# A minibinder on the surface of a Bacteroidota glyoxalase

The surface we are looking at belongs to a glyoxalase from a Bacteroidota bacterium. It combines helices, rich in charged and polar side chains, with a stretch of loop near the start of the chain. A 63-residue minibinder covers it with two helices and the loop that joins them.

The target sequence: MNRTEDLLKLRPKLRRIKNELNSTLVEKFQNSTLRPILKFQHDLLMLVFHTCLIKNKILFENLSESEKESTLTQLFQKELAFRNQSLGIIIGLFTLEEYSHFAQEPGAYTKRITAMLKQRILSTYDLV

The starting binder: MKLDFDMSKLKKYSEKEIPLVEKYFVRYVENGGDLATLDLFTDEQWAIFDVFLKQYEEKYLNQ

Folding the sequences together gives this model.
Amino acid sequence: MNRTEDLLKLRPKLRRIKNELNSTLVEKFQNSTLRPILKFQHDLLMLVFHTCLIKNKILFENLSESEKESTLTQLFQKELAFRNQSLGIIIGLFTLEEYSHFAQEPGAYTKRITAMLKQRILSTYDLV
Amino acid sequence: MKLDFDMSKLKKYSEKEIPLVEKYFVRYVENGGDLATLDLFTDEQWAIFDVFLKQYEEKYLNQ
Repeated sequence: MNRTEDLLKLRPKLRRIKNELNSTLVEKFQNSTLRPILKFQHDLLMLVFHTCLIKNKILFENLSESEKESTLTQLFQKELAFRNQSLGIIIGLFTLEEYSHFAQEPGAYTKRITAMLKQRILSTYDLV
Repeated sequence: MKLDFDMSKLKKYSEKEIPLVEKYFVRYVENGGDLATLDLFTDEQWAIFDVFLKQYEEKYLNQ
């Protein structure tokens, strides 16, 4: 069993991938690593978010778009179990090379992952 | 941003899906294509998106 090979095989193909020739290092990591992992883990991430909503007694569907955004920001800042589980679900599927890259700028990449998770949650509720 | 689309090519799709996909297409254009949530689209939503994309390229990108 080869962990790197197996992890790369798990990743779904994405229909629209941004042109990497014009991308920064962070954007390339976003497009090549983060987007496929987020899609693969989508159902699990939504279940983790749902559990967090139940714990906090939040009727998220009833919130305005502005209220949804502020609620997500607060949950990622103050609900440590939710935050750490969500980040760990993504980082746990990195190859060792990808983790080494992430670790060069962990604050910047954590901020990017958090922003992508928030937008993915918002769009999931918008598209239903 | 306001974009002018020919809706006649969309008659066979669900009426509720068209404005929803248009909203996301406009965001896609405004954000330089960095809208990772497009992978949430159904096949119908992608079909609608591709109609918008083709019209946008023909009308605004002068291809």

All the structures here are computed, and every gain or loss in binding is a prediction, with no measurement behind it.

At the outset, the binder's first helix lies against target Ser123, Asp126 and Leu127. Its connecting loop runs past target Arg35, Lys39 and Arg120, and its second helix meets target Arg15 and Arg16. We compare each variant with the baseline, the best design up to that point.

## The connecting loop and the first helix

We begin with A36D, which is predicted to be advantageous. Binder Ala36 rests against target Arg35, and aspartate keeps that contact while also reaching Met116. An acid plausibly suits this positively charged neighborhood, although no salt bridge appears. This variant becomes the baseline.

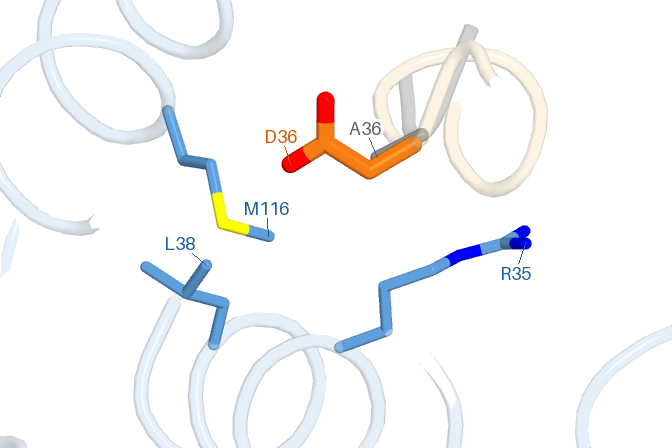
A36D beside target Arg35 and Met116, with the old side chain in gray, the new one in orange and target residues in blue. These views use one predicted model apiece and draw its polar contacts as dashes; some don't hold up in repeat predictions, and the text doesn't count them.

With Y24H+L61V+Q63M, the modelled interaction gets weaker, and the binder has no reliable placement. Binder Leu61 and Gln63 have no lasting contact with the target, whereas Tyr24 hydrogen-bonds to Ser123 and Asp126 and lies against both, as well as Leu127. The shorter histidine is the likely culprit, though it is not tested alone.

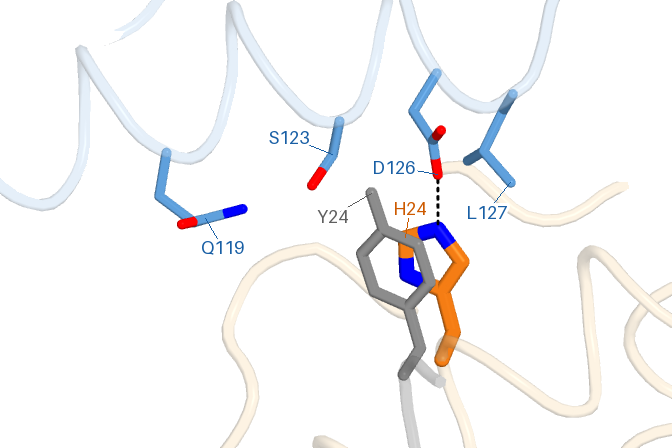
Y24H with target Ser123, Asp126 and Leu127.

L20N+Y24H+L40N is predicted to be severely damaging, again leaving the pose uncertain. In the baseline, all three binder residues touch target Leu127, and Leu40 also meets His42 and Ser123. Polar replacements probably take away the hydrophobic cover around Leu127, but we cannot divide the blame among them.

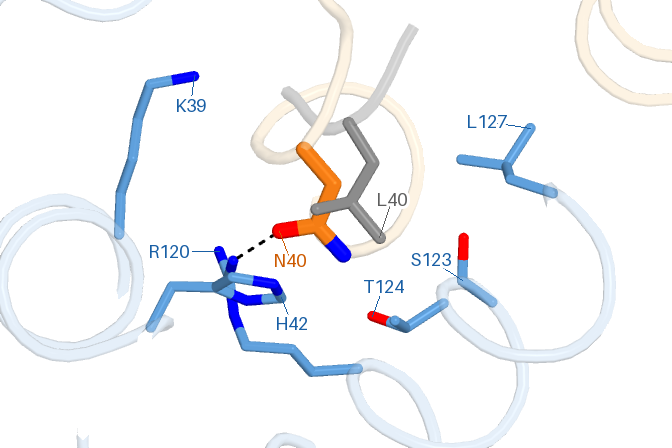
L40N with target His42, Ser123 and Leu127.

For L20H+Y24L+D36L, the modelled interaction weakens. The binder shifts, leaving His20 and Leu24 only grazing the end of the target chain. The hydrogen bonds of Tyr24 disappear, as do the salt bridge from binder Lys23 to Asp126 and the hold of binder Thr37 on Ser123. Leu36 makes a backbone hydrogen bond to target Arg35 and contacts Ala115, Met116 and Gln119, which apparently does not compensate. We keep the baseline.

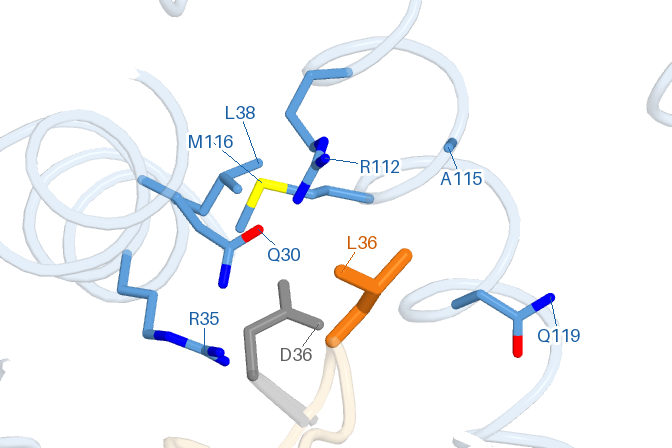
D36L with target Arg35, Ala115, Met116 and Gln119.

D34F+D36S is predicted to be advantageous. Binder Asp34 only skims target Gln30 and Asn31, while phenylalanine settles against both and against Arg35. Flat rings can lie well along such polar side chains, which may be the benefit here. Ser36 keeps the Met116 contact, and binder Asp43 takes over from Asp50 in pairing with target Arg15. Neither replacement is isolated, and both go forward.

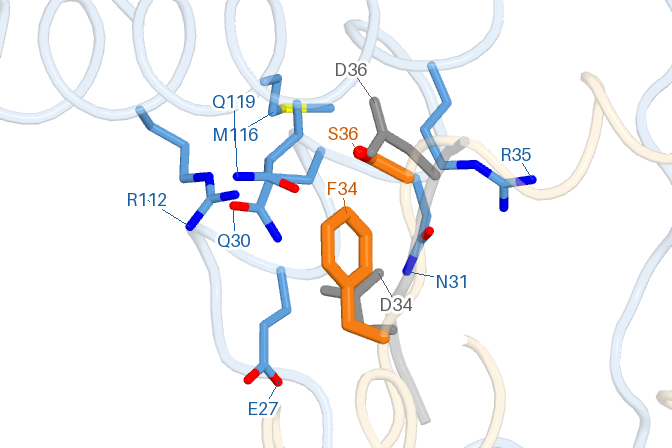
D34F+D36S with target Gln30, Asn31, Arg35 and Met116.

K23F+L38Y+E57N makes the modelled interaction much weaker, with no dependable pose. It removes the charge through which binder Lys23 pairs with target Asp126, and puts a larger ring where Leu38 meets target Ile17. Binder Glu57 has only a glancing contact with Lys18, so the other two replacements are the more obvious suspects.

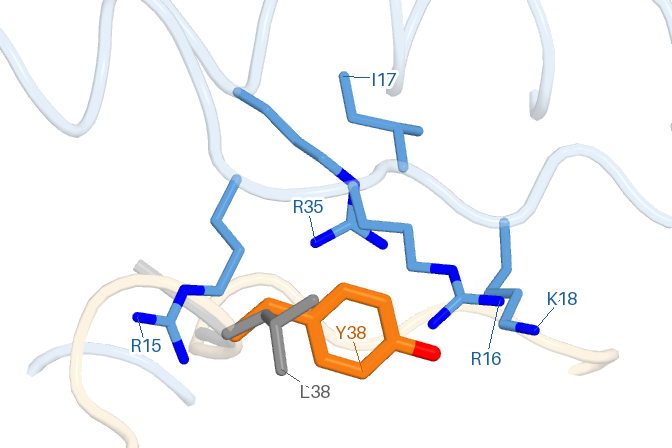
L38Y with target Arg15, Ile17 and Arg35.

## Along the connecting loop

S36L is predicted to be damaging. Serine sits against target Met116, but leucine merely brushes it, along with Gln30 and Arg35. The pose shifts, and the binder's aromatic residues lose contacts: Tyr24 with Ser123, Tyr28 with Ile17, and Phe34 with Gln30. Both variants with leucine here move the binder, suggesting that this position prefers something compact.

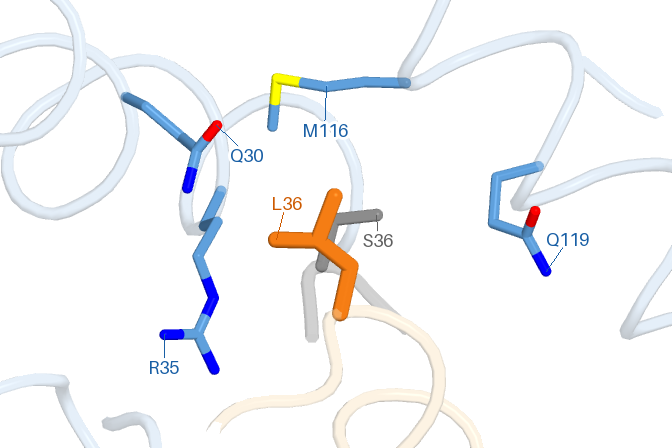
S36L with target Gln30, Arg35 and Met116.

The modelled interaction also weakens with L38N. The binder gives up leucine's hydrophobic contact with target Ile17 for a hydrogen bond to Arg35. Binder Leu40 loses touch with Arg120, and the Arg15 salt bridge passes back from Asp43 to Asp50. The new hydrogen bond seems insufficient to pay for the exchange in this setting.

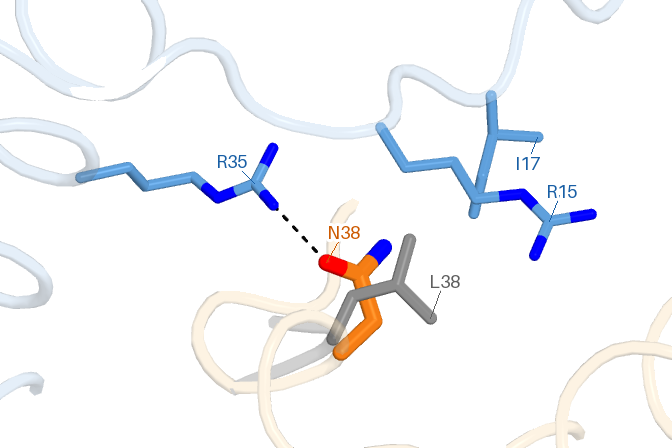
L38N with target Arg15, Ile17 and Arg35.

Over in the first helix, P19A is predicted to be tolerated, leaving binding about the same. Neither proline nor alanine at binder position 19 maintains contact with the target. Alanine generally suits helices, but no benefit shows, and the baseline keeps its proline.

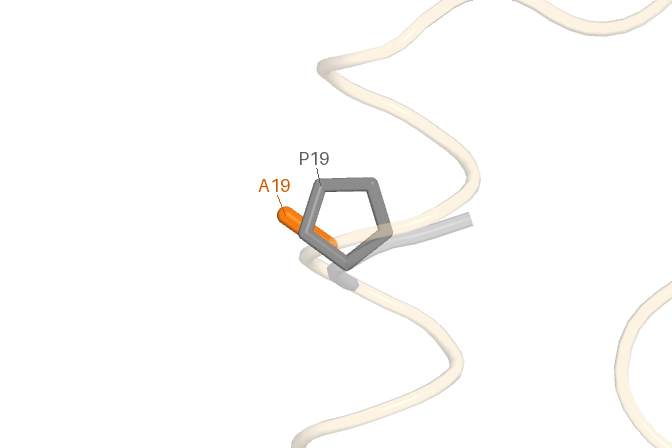
P19A, with no target residue near enough to be drawn.

R27K+D39Y+L40E is predicted to be highly damaging, and the binder cannot be placed with confidence. Binder Arg27 is only loosely engaged in this baseline. Asp39, however, lies against target Lys39 and forms a salt bridge with Arg120, while Leu40 contacts Arg120, Ser123 and Leu127. Removing that acid and putting a charge into the neighboring hydrophobic contact could each be costly.

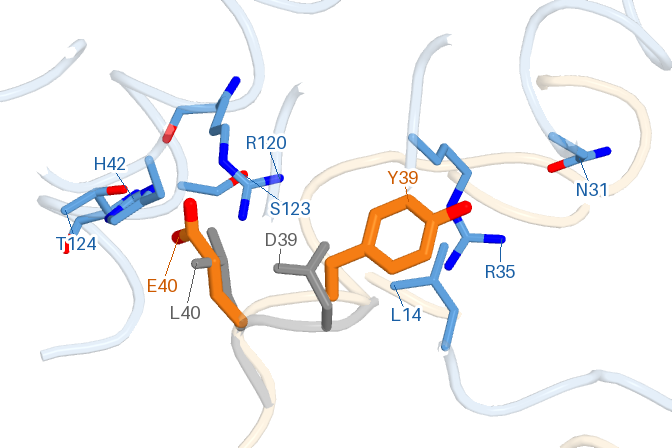
D39Y+L40E, laid onto the baseline pose, with target Arg35, Arg120 and Ser123.

L35Y gives a weaker modelled interaction. Both side chains make only slight contact with target Arg35, so the ring adds no real grip. Binder Ser36 loses Met116 while Thr37 gains Gln119, and these small changes do not clearly explain the result.

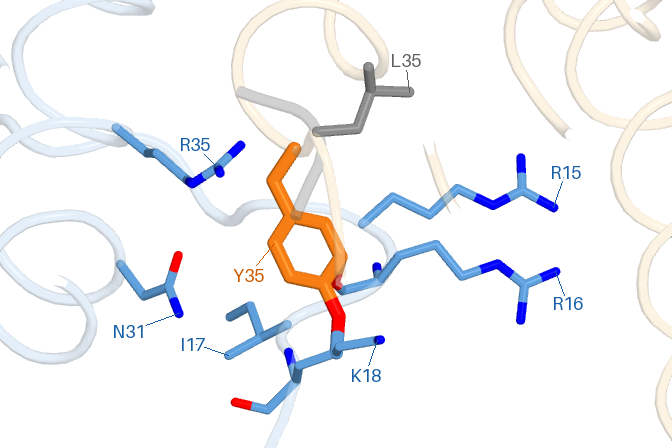
L35Y with target Ile17, Asn31 and Arg35.

With L40P alone, the modelled interaction gets far weaker and no convincing pose remains. Proline lacks the reach with which binder Leu40 covers target Arg120, Ser123 and Leu127, and it constrains the loop's backbone. Together with the variants carrying asparagine or glutamate here, this points to a need for a sizeable hydrophobic side chain.

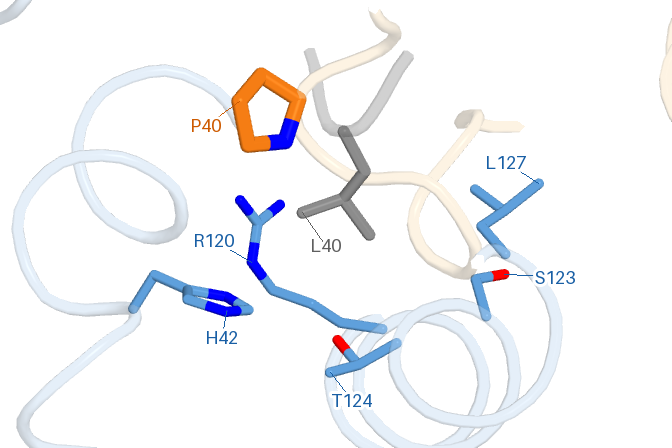
L40P, laid onto the baseline pose, with target Arg120, Ser123 and Leu127.

D39N is predicted to be severely damaging, with the binder's placement again in doubt. Asparagine has nearly the shape of aspartate but no charge. We can infer that binder position 39 needs its negative charge, to pair with target Arg120 and complement the nearby Lys39.

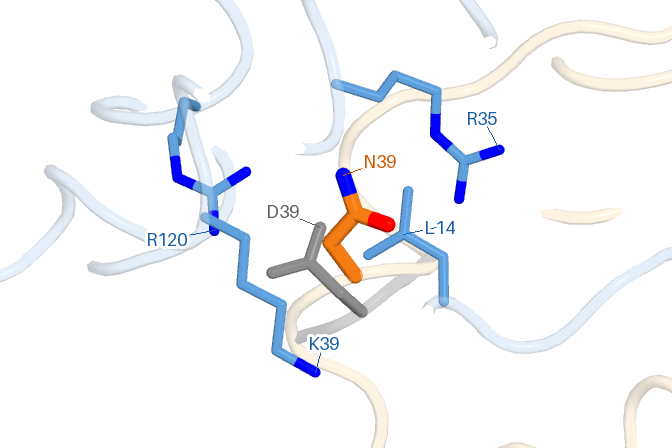
D39N, laid onto the baseline pose, with target Lys39 and Arg120.

## The first helix and its charged neighbors

R27M strengthens the modelled interaction. Binder Arg27 forms a salt bridge with target Glu65 in the starting design, but by now it only grazes Glu65, Gln119 and Ser123. Methionine just brushes Gln119, and binder Thr37 regains its contact with that residue. Shedding a poorly paired charge may help, though the contacts offer little explanation. Met27 joins the baseline.

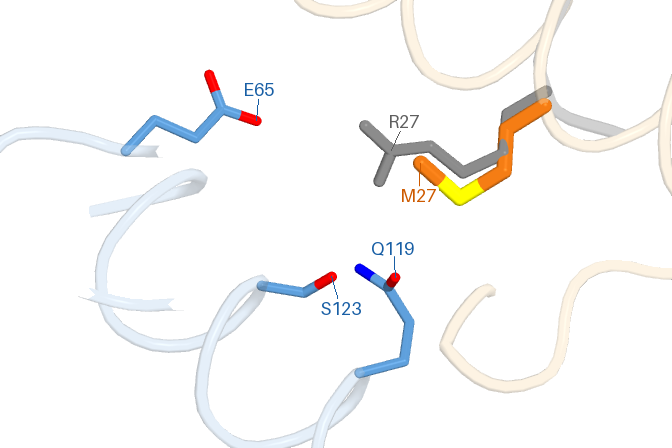
R27M with target Glu65, Gln119 and Ser123.

One helical turn away, K23E is predicted to be strongly damaging. Binder Lys23 forms salt bridges with target Glu65 and Asp126, whereas glutamate brings a negative charge close to Asp126. Attraction presumably turns into repulsion. The connecting loop also changes partners, with binder Asp39 pairing with Arg35 and Leu38 leaving Ile17.

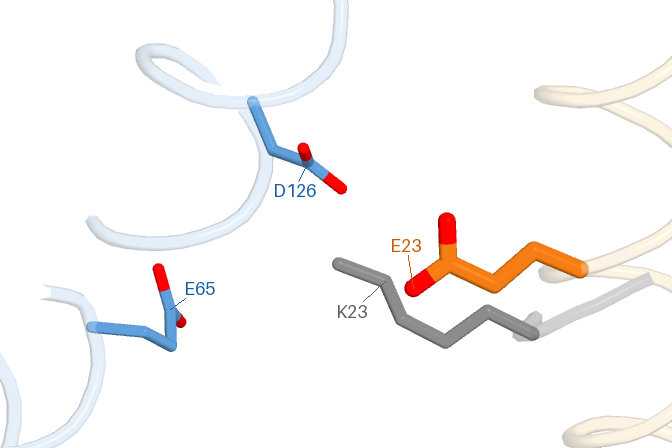
K23E with target Glu65 and Asp126.

## The target loop around Ile17

K9E+Y28F+L38S makes the modelled interaction stronger. Binder position 9 stays clear of the target. Phe28 keeps the tyrosine's contact with Ile17 and adds Glu20, while Ser38 trades Ile17 for a hydrogen bond to Arg35. Binder Gly33 gains a backbone-to-backbone hydrogen bond with target Leu21, and Thr37 hydrogen-bonds to Ser123. Remember that Asn38 makes the same trade as serine and fares worse, so the Arg35 bond is unlikely to be the whole explanation. All three replacements go forward, with the credit unresolved.

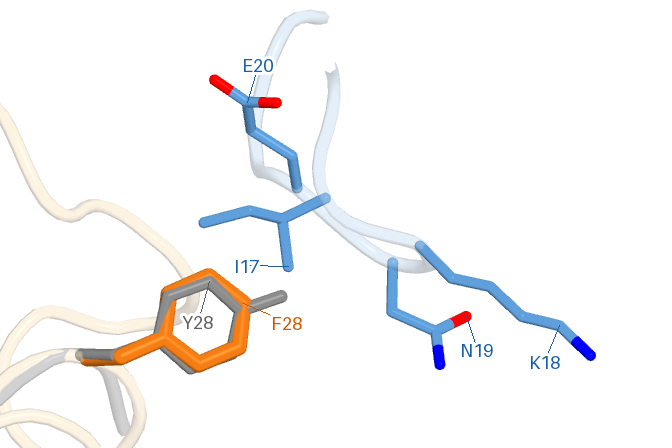
Y28F with target Ile17 and Glu20.

E17Q+P19A+L53Y is predicted to be advantageous. Binder Leu53 hardly reaches the target loop, but tyrosine lies against Ile17 and Lys18 and hydrogen-bonds to Asn19 and the backbone of Lys18. Binder Glu57 loses its own bond to Asn19. Gln17 in the binder only skims target Val128, and Ala19 remains out of contact. Tyrosine, offering both a broad ring and a hydroxyl, is the likeliest contributor, although it is not tested alone. This becomes the baseline.

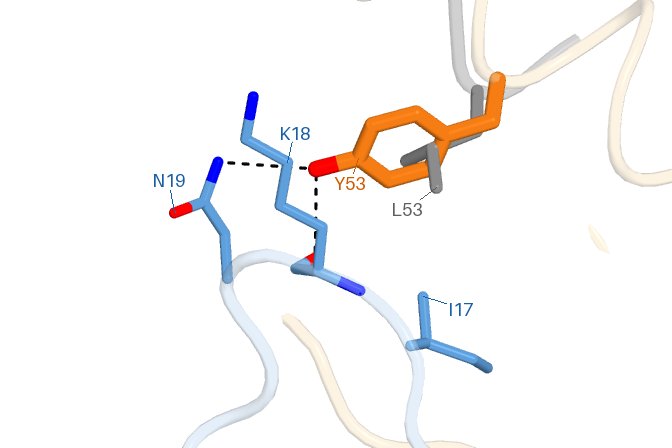
L53Y with target Ile17, Lys18 and Asn19.

L10F+F25L+V51I is predicted to be tolerated, with essentially no change in binding. None of these binder positions holds a contact with the target before or after, and all stay hydrophobic. Elsewhere, binder Glu57 gains a contact with Lys18 and Phe34 loses one with Arg112. The baseline stands.

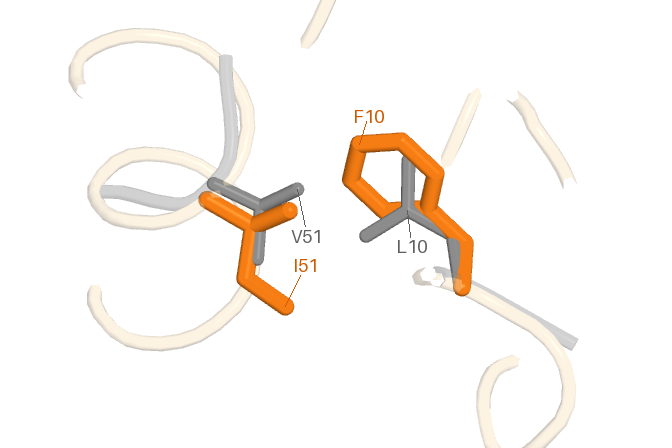
L10F+V51I, with no target residue close enough to appear.

## What this surface asks of a binder

The best design overall carries K9E+E17Q+P19A+R27M+Y28F+D34F+A36S+L38S+L53Y. Its modelled interaction is far stronger than that of the starting binder, and its interface is predicted with confidence.

Its sequence: MKLDFDMSELKKYSEKQIALVEKYFVMFVENGGFLSTSDLFTDEQWAIFDVFYKQYEEKYLNQ

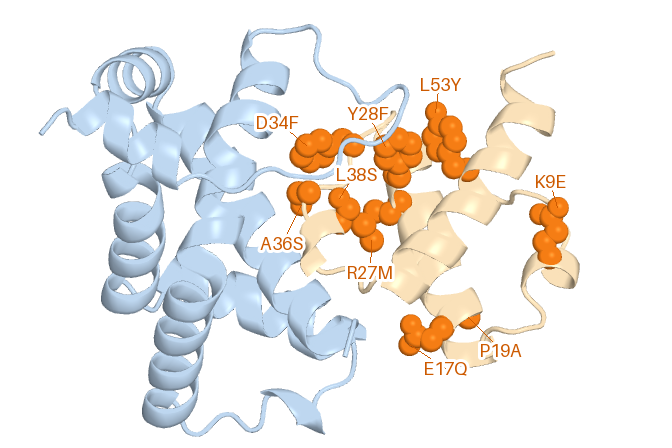
The whole final complex, with the target in pale blue, the binder in pale orange and side chains that differ from the start as orange spheres.

The predictions favor hydrophobic cover for target Leu127, supplied by binder Leu20, Tyr24, Leu40 and Phe41, with Tyr24 and Thr37 also making hydrogen bonds in that region. They favor two well-placed charges: a positive one at binder position 23, facing Glu65 and Asp126, and a negative one at position 39, facing Arg120. Single replacements support Lys23, Asp39 and Leu40 most directly.

Around target Ile17, the favored design gathers binder Phe28, Leu35, Trp46, Phe49 and Tyr53, with Asp50 and Glu57 pairing with target Arg15 and Lys18. It also lays Phe34 against target Arg35 and keeps small polar residues at positions 36 and 38. The gains involving Phe28, Phe34, Ser36, Ser38 and Tyr53 all come in combinations, so their individual worth is less certain. At position 27, methionine is preferred to a loosely engaged arginine.

The predictions argue against reversing the charge at binder position 23, neutralizing position 39, or putting proline or a polar residue at 40. They also disfavor leucine at 36, tyrosine at 35, asparagine at 38 and, on the evidence of combined replacements, giving up the tyrosine at 24.